# Reviewing a Nanobody Against a Bacterial Cell Surface Protein

The target was a cell surface protein from Acetivibrio ethanolgignens, and the sequence used may be one domain of it. The binder was a nanobody, a single antibody domain that reads its target mainly through three loops, CDR1 to CDR3. Every structure and every binding result described here was computed; none was measured, and whether any of these designs really binds is unknown.

Target sequence: MFTYKIENSYCAITGYKGEVPSELVVPETIEGATVCSITDNAFAGCTTLEKVTLPPTVQMIGHKAFKDCKNLKTINTKNVTHLRPDAFEGVVIA

Starting nanobody: QVQLVESGGGLVQVGGSLRLSCVVSGSIDRLDLMGWYRQAPGKRREMVADINDDGSAYYAGSVKGRFTISRDNAKKTSYLQMNNVKPEDTGVYYCRLISDSIYWGQGTQVTVSS

Predicted complex (target, then binder):
């Protein structure tokens, strides 16, 4: 399940507790708050992750958010306006 | 279909310079994150540099100060300027694009000779 933090109706995904599935679908809202960001290191080292679906509300991807997601092949960042250049460090094709 | 084509690889002497280019072709709206990775014989493919669409860049520690990544958004092209090259820079250099998916080029060989 997703871990997250809510401030002022703004939800930031901080990670995932338990087994990370191969396909993650990030929800548009959690507890009535809009999901707007993936925080620093949120999915760092998630080697099982192959596909991430982002809602149009996610505008920020933080430092090393997907670092070393070595099997990640599919993510669409078209709506992300604040993409840290190190967010995909170590994302390589196996 | 989106394609990434690297060019500019080859033989370069220790301490010399080389410039790599990666041209993105096909139907794609945005070039969000462009980057360069490399793979030496017997080693894992590793990050060299990444550059955001606003020009902010991130470098591997081993190349910081020697290599410069840049991009020309109008030409859908990224560049890797390699200065003061060392033997450990030898390998196949791959360009990578993060956009609506993750795309990779076929790679270009860089060989640093002493």
């Amino acid at each position: 399940m997703f871990t997250y933090k809510i401030e002022n109706s703004y939800c930031a995904i901080t990670g995932y507790k338990g087994e990370v599935p191969s396909e993650l679908v990030v929800p548009e809202t959690i507890e009535g708050a809009t999901v707007c960001s993936i925080t620093d290191n949120a999915f760092a080292g998630c080697t099982t992750l192959e596909k991430v679906t982002l809602p149009p509300t996610v505008q920020m991807i933080g430092h090393k958010a997907f670092k070393d997601c070595k099997n990640l092949k599919t993510i669409n960042t078209k709506n992300v306006t604040h993409l840290r250049p190190d967010a995909f460090e170590g994302v390589v094709i196996a | 279909q989106v394609q990434l084509v690297e060019s500019g690889g080859g033989l370069v002497q220790v301490g010399g310079s080389l410039r790599l280019s990666c041209v993105v072709s096909g139907s794609i709206d945005r070039l969000d994150l462009m980057g360069w990775y490399r793979q030496a014989p017997g080693k894992r493919r590793e990050m060299v540099a990444d550059i955001n669409d606003d020009g902010s860049a991130y470098y591997a520690g081993s190349v910081k100060g020697r290599f410069t990544i840049s991009r020309d958004n109008a030409k859908k092209t990224s560049y890797l300027q390699m200065n003061n090259v060392k033997p450990e820079d030898t390998g196949v250099y791959y360009c990578r694009l993060i956009s609506d998916s993750i795309y990779w080029g076929q790679g270009t060989q860089v060989t640093v000779s002493s």

Residues are numbered sequentially along each chain as shown, not by an antibody numbering scheme.

In the starting model, the nanobody sat on target loops between K70 and A94. CDR3 did much of the work. The side chain of binder R96 hydrogen-bonded to the backbone of target F88 and V91, the backbone of binder S99 paired with target T77, and binder I102 rested on target L72, K73 and I75. From CDR1, binder L33 lay against target P85 and F88, while binder D32 hydrogen-bonded to target T77. In CDR2, the binder's N52 side chain held the backbone of target L83, and binder Y58 reached target K64, P85, D86 and E89. Framework residues Y37, R45 and W104 of the binder covered target V92. This design was the first parent.

## 1. R96T with S99A

Both swaps fell in CDR3. R96 held the backbone of target F88 and V91 through its side chain and lay against F88. S99 made two hydrogen bonds to target T77, both through its own backbone.

Now, when it comes to R96T with S99A, predicted binding to the target got much worse, and the parent stayed. The model could not settle on a placement for this mutant, so there were no new contacts to read. Threonine is shorter than arginine and uncharged, which probably cost the bonds to F88 and V91, but the pair was never separated.

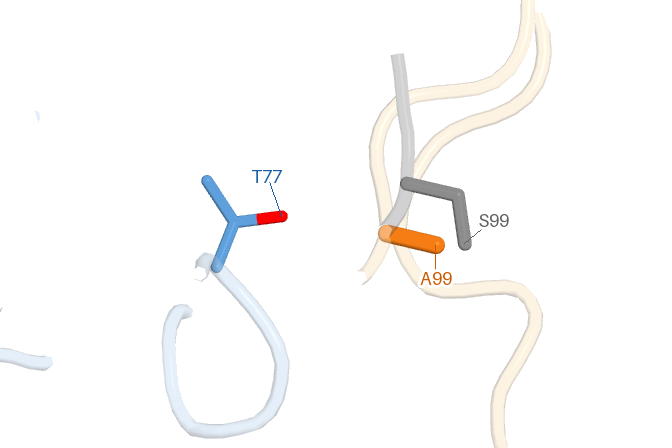
Close-up of S99A, with the old side chain in gray, the new one in orange and the target's T77 in blue. The close-ups each come from a single predicted structure, whose polar contacts are dashed; the text counts only contacts that most of the models share.

## 2. D50E with I98M

D50, in CDR2, grazed target P85. I98, in CDR3, sat against the ring of target F88. One swap lengthened an acid; the other replaced a branched greasy side chain with a longer, more flexible one.

Carrying D50E and I98M, the binder was, in relation to the parent, predicted to be severely impaired in binding, and it was dropped. No reliable docked arrangement emerged. Both swaps kept the general chemistry, so side-chain size or shape may have mattered, though the result could not be assigned to either one.

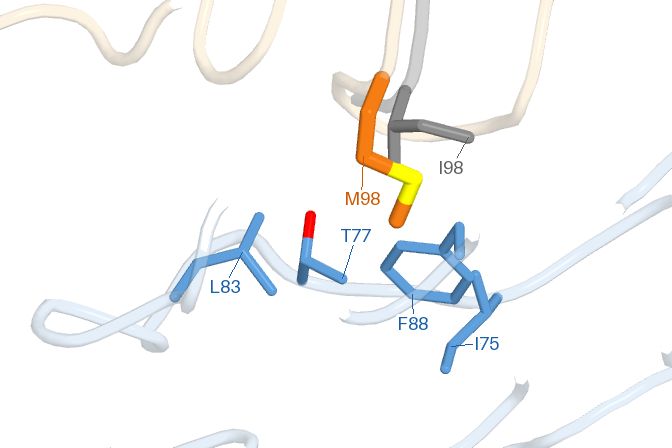
Close-up of I98M, with target residues I75, T77, L83 and F88.

## 3. S101G with I102L

These neighbors sat in CDR3. The S101 side chain hydrogen-bonded to the backbone of target K73, and its backbone paired with that of target I75. I102 covered target L72, K73 and I75.

Entry for the mutant with S101G and I102L. Verdict: a strongly impaired binder, by prediction, so the parent was kept. The modelled complex was too uncertain to show what replaced the old contacts. Glycine has no side chain with which to bond to K73, a plausible loss, but leucine arrived at the same time and may have contributed.

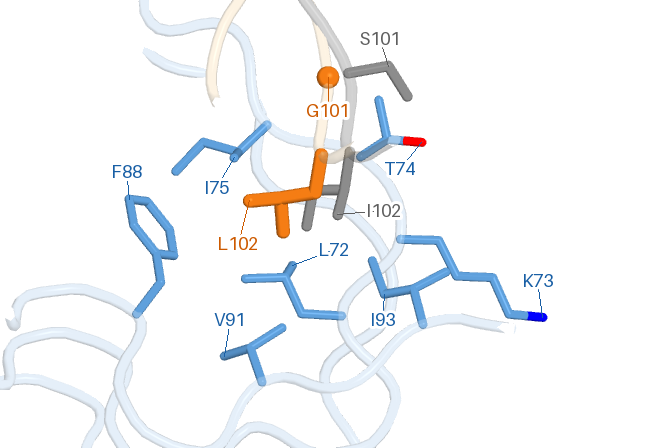
Close-up of I102L and S101G, with target residues L72, K73, T74, I75, F88, V91 and I93.

## 4. Y58S with S101N

Y58, in CDR2, hydrogen-bonded to target K64 and E89 and lay over P85, D86 and E89. S101, in CDR3, still had its bonds to the backbone of target K73 and I75.

Y58S with S101N improved predicted binding, and both swaps were carried into the new parent. S58 kept contact with target P85 and D86 but lost K64 and E89. N101 sat only lightly against target K73, T74 and I75. Elsewhere, binder W104 gained a hydrogen bond to the backbone of target I93, while Y37 lost one to G90. The local contacts thinned, so they did not explain the gain, and neither swap could be credited alone.

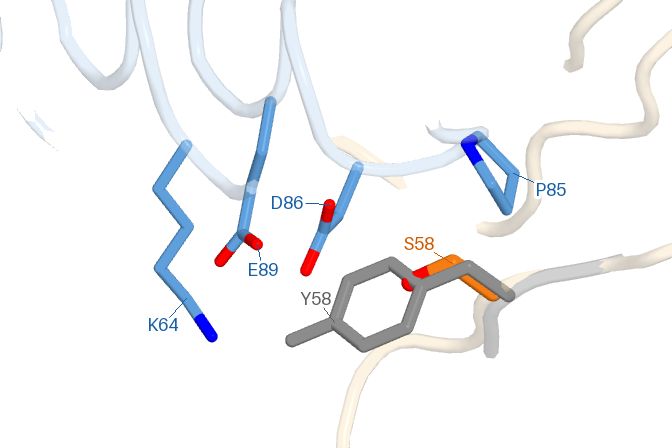
Close-up of Y58S, with target residues K64, P85, D86 and E89.

## 5. D32S

D32, in CDR1, hydrogen-bonded to target T77 with its charged side chain. Serine is smaller and neutral, though still polar.

The binder bearing D32S was predicted to engage the target more tightly than the parent did, and the swap was carried forward. S32 merely grazed target T77 and L83, without the old bond. Other contacts filled in: Y37 regained its bond to the backbone of target G90, R96 rested on F88, and N101 settled on T74. One possible reason is that a neutral side chain is less costly than a charged one to strip of water at an interface.

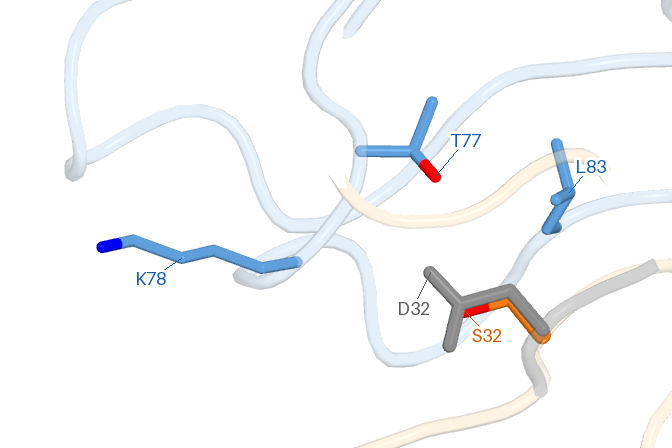
Close-up of D32S, with target residues T77, K78 and L83.

## 6. S58F

S58, in CDR2, touched target P85 and D86. Phenylalanine brought back an aromatic ring at this position, without tyrosine's hydroxyl.

Now, when it comes to S58F, predicted binding to the target stayed about where it was, and the parent was retained. F58 covered P85 and D86 and also reached target E89. The extra contact was with a charged residue, to which a greasy ring probably offers little.

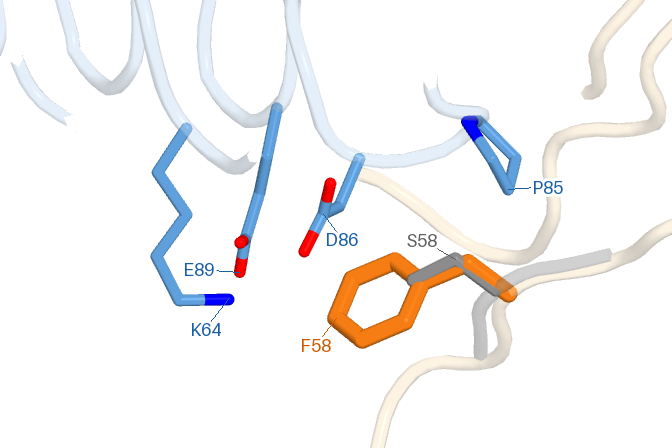
Close-up of S58F, with target residues K64, P85, D86 and E89.

## 7. S32Y

S32, in CDR1, lightly touched target T77 and L83. Tyrosine put a large aromatic side chain in its place.

Carrying S32Y, the binder was, in relation to the parent, predicted to be badly impaired in binding, and the swap was not kept. The model gave no trustworthy position for the mutant. Bulk is the likely problem, since the small serine had been accommodated here.

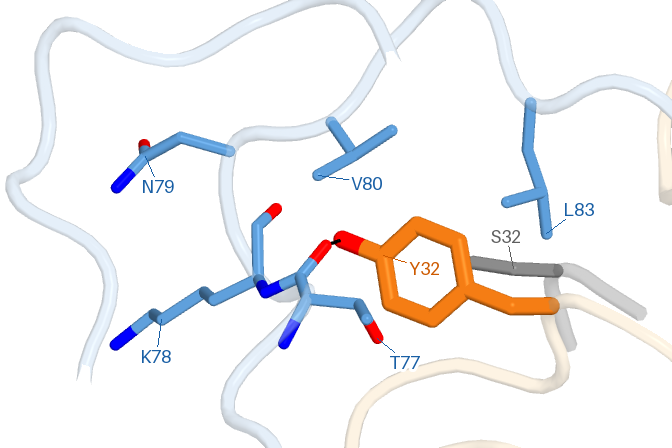
Close-up of S32Y, with target residues T77, K78, N79, V80 and L83.

## 8. D54G

D54, in CDR2, had no steady contact with the target. Glycine removed both its charge and its side chain.

Entry for the D54G mutant. Verdict: an improved binder, by prediction, and the swap joined the parent. G54 made no steady target contact either. The one gain lay in CDR1, where binder S32 now hydrogen-bonded to target T77. The contacts did not show how a change at position 54 would bring that about, so the cause stayed open.

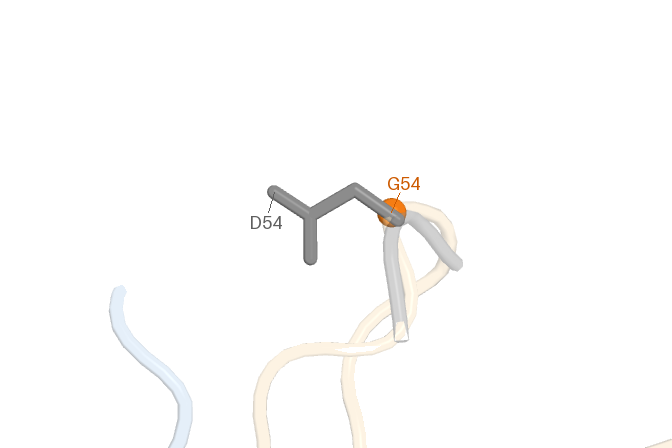
Close-up of D54G, where no target residue lies close enough to be drawn.

## 9. L33V with S99N

L33, in CDR1, filled a greasy patch made by target L83, P85 and F88. S99, in CDR3, made its two backbone hydrogen bonds to target T77.

L33V with S99N greatly weakened predicted binding, and the parent stood. V33 reached only target L83, and N99 kept just one of the bonds to T77. Binder R30, N52 and D100 picked up new contacts, but I98 lost T77, I102 lost I75 and W104 lost its bond to I93. Valine's smaller side chain probably left the patch underfilled, although this pair alone could not show which swap did the harm.

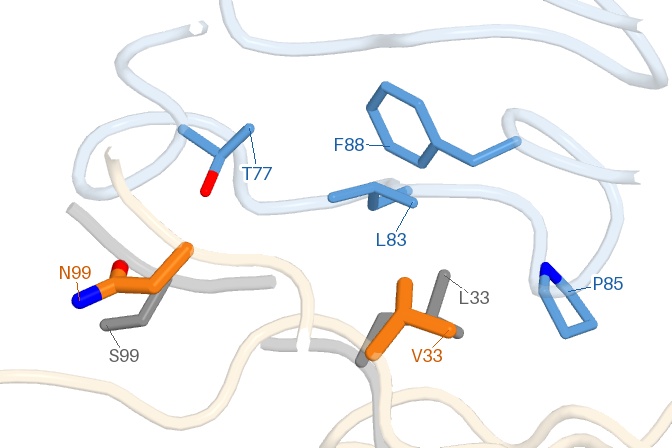
Close-up of L33V and S99N, with target residues T77, L83, P85 and F88.

## 10. D50L

D50, in CDR2, still only grazed target P85. Leucine replaced its acid with a greasy side chain.

The binder bearing D50L was predicted to engage the target far less tightly than the parent did, and the swap was discarded. No dependable complex was modelled. So slight a contact did not account for so large a loss; the acid may matter to the binder's own loops, but nothing here tested that.

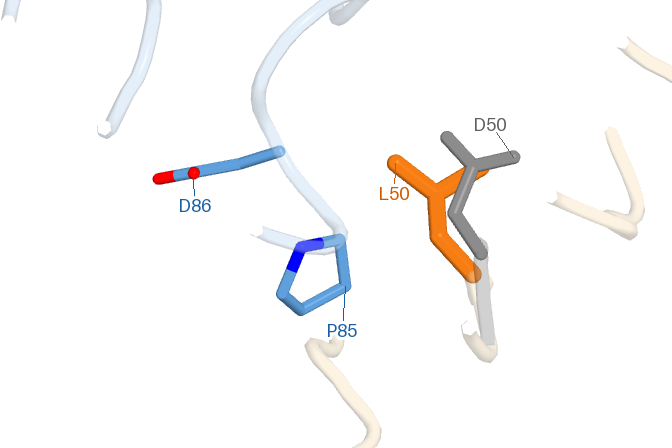
Close-up of D50L, with target residues P85 and D86.

## 11. L33V

This mutant carried the CDR1 swap by itself. L33 was again set against target L83, P85 and F88.

Now, when it comes to L33V alone, predicted binding to the target got much worse, and leucine stayed. V33 again touched only L83. Binder S99 lost its backbone-to-backbone bond with target T77 even though S99 itself was unchanged, and I98 and I102 lost contacts too. New contacts from R30, D50 and N101 did not make up for this. The smaller side chain was thus enough to cause a large predicted loss, probably by giving up greasy contact with P85 and F88.

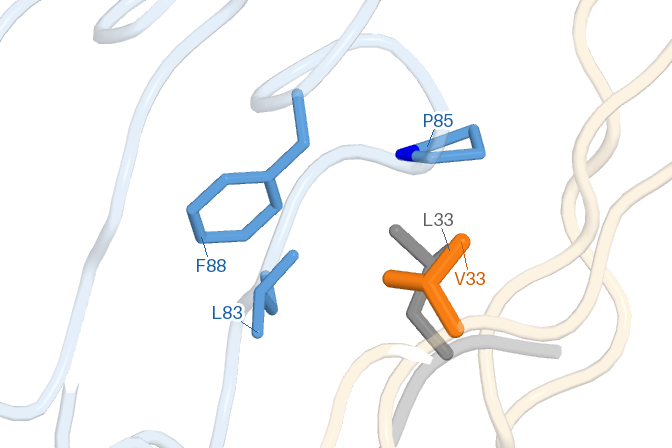
Close-up of L33V, with target residues L83, P85 and F88.

## 12. D100A

D100, in CDR3, lightly touched target I75, N76 and T77. Alanine removed its charge and most of its side chain.

Carrying D100A, the binder was, in relation to the parent, predicted to be impaired in binding, and the aspartate was kept. A100 still grazed I75 and N76 but no longer T77. Losing a negative charge close to target K78 may have mattered more than that small change in contact.

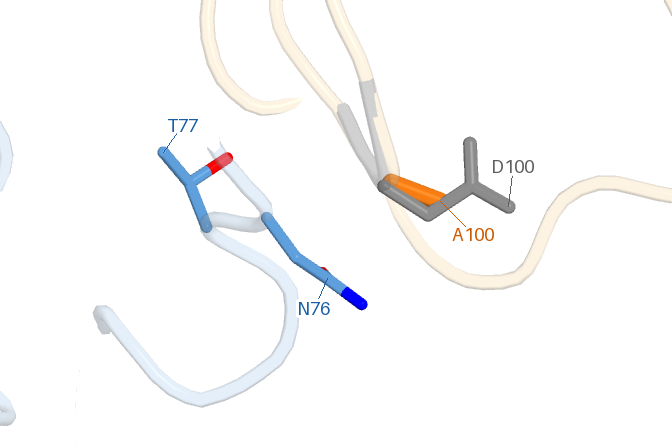
Close-up of D100A, with target residues N76 and T77.

## 13. I102K

I102, in CDR3, covered target L72, K73 and I75. Lysine exchanged its greasy side chain for a long, positively charged one.

Entry for the I102K mutant. Verdict: a severely impaired binder, by prediction, so isoleucine remained. The model found no convincing way to dock it. A positive charge probably suited neither the greasy L72 and I75 nor the like-charged K73.

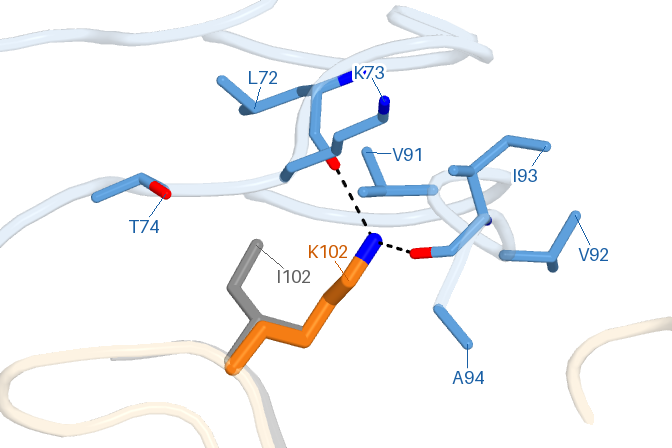
Close-up of I102K, with target residues L72, K73, T74, V91, V92, I93 and A94.

## 14. D100E

D100 was still the parent's residue in CDR3, brushing target I75, N76 and T77. Glutamate kept the negative charge on a longer side chain.

D100E had almost no effect on predicted binding, and the parent was left as it was. E100 rested on target K78. Keeping the acid probably preserved what this position offered, since its opposite charge suits a lysine.

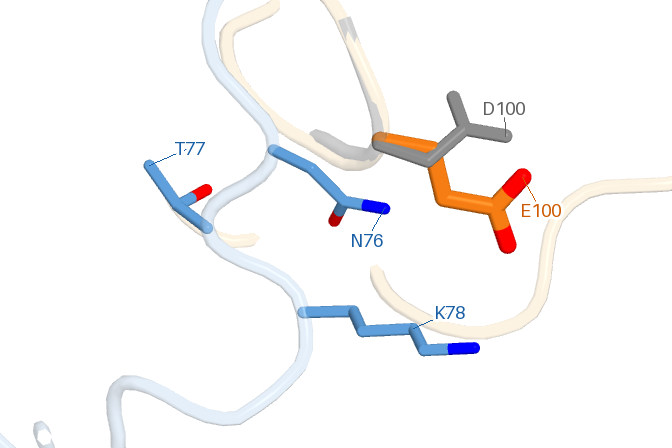
Close-up of D100E, with target residues N76, T77 and K78.

## 15. A57F

A57, in CDR2, just touched target P85. Phenylalanine offered far more greasy surface.

The binder bearing A57F was predicted to engage the target about as tightly as the parent did, and the swap was not adopted. F57 still only skimmed P85. The larger ring apparently found no more of the target to cover.

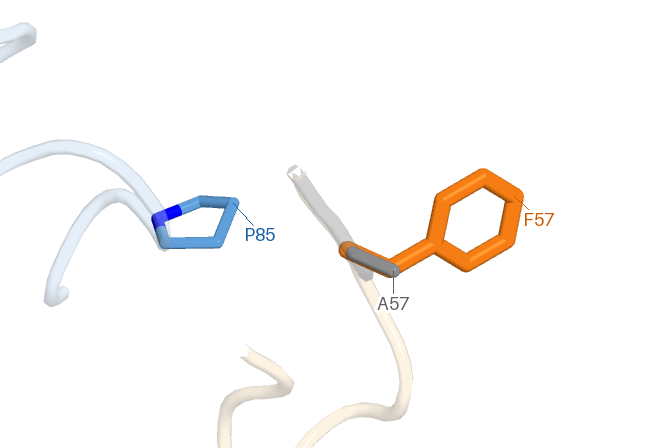
Close-up of A57F, with the target's P85.

## 16. N52P with D100V

The N52 side chain, in CDR2, hydrogen-bonded to the backbone of target L83. D100, in CDR3, supplied an acid near target I75, N76 and T77.

Now, when it comes to N52P with D100V, predicted binding to the target got much worse, and neither swap was kept. The mutant's placement was left unresolved. Proline cannot replace asparagine's side-chain hydrogen bond, and valine carries no charge; either loss could have contributed.

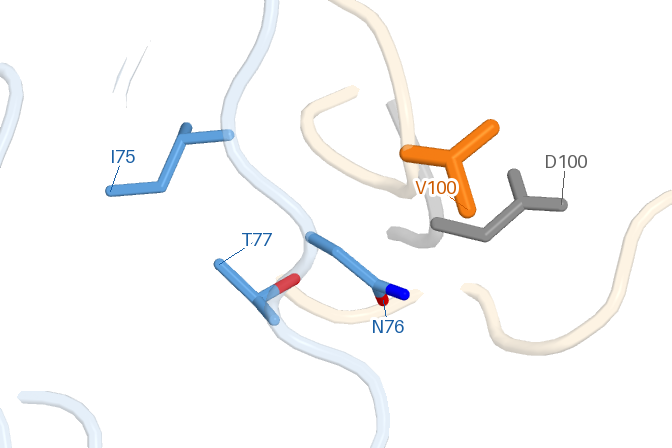
Close-up of D100V, with target residues I75, N76 and T77.

## 17. N101R

N101, in CDR3, rested on target T74, and its backbone paired with that of target I75. Arginine brought length and a positive charge.

Carrying N101R, the binder was, in relation to the parent, predicted to be impaired in binding, and asparagine stayed. R101 only grazed target K73 and I75, and binder R30 lost its bond to the backbone of V80 while coming to rest on K78. Placing another positive charge beside K73 was probably unfavorable.

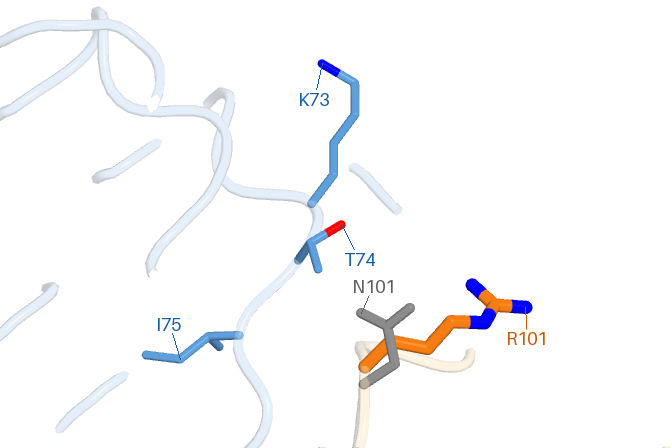
Close-up of N101R, with target residues K73, T74 and I75.

## The final design

The overall best was the parent with D32S, D54G, Y58S and S101N. It was predicted to bind far better than the starting design, and its modelled interface was confident.

Final nanobody: QVQLVESGGGLVQVGGSLRLSCVVSGSIDRLSLMGWYRQAPGKRREMVADINDGGSASYAGSVKGRFTISRDNAKKTSYLQMNNVKPEDTGVYYCRLISDNIYWGQGTQVTVSS

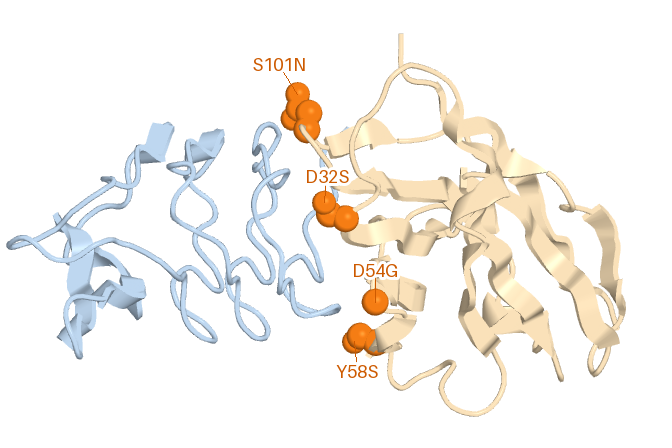
The whole final complex, with the target in pale blue, the binder in pale orange and the side chains that differ from the start as orange spheres.

## What this target wants from a binder

The predictions favor a greasy core with polar anchors around it. Position 33 wants leucine, which fills the patch formed by target L83, P85 and F88; valine was too small even on its own. Position 102 wants a greasy side chain against target L72 and I75, and lysine should be avoided there. Isoleucine is the safe choice, as leucine was tried only alongside S101G.

Position 100 favors an acid near target K78: aspartate and glutamate were predicted to be nearly equal, and alanine worse. Position 101 favors asparagine over arginine, although asparagine's advantage over serine was never separated from Y58S. Extra positive charge near target K70, K73 and K78 is best avoided.

Position 32 favors a small, neutral, polar residue: serine was predicted to beat aspartate, and tyrosine failed badly. Position 58 accepted serine or phenylalanine about equally, and position 57 gained nothing from a large ring. Glycine at 54 and aspartate at 50 are worth keeping, though the contacts explain neither.

R96, S99, N52 and I98 make sensible contacts and are best left alone, but the evidence is weaker, because each was changed only together with another residue.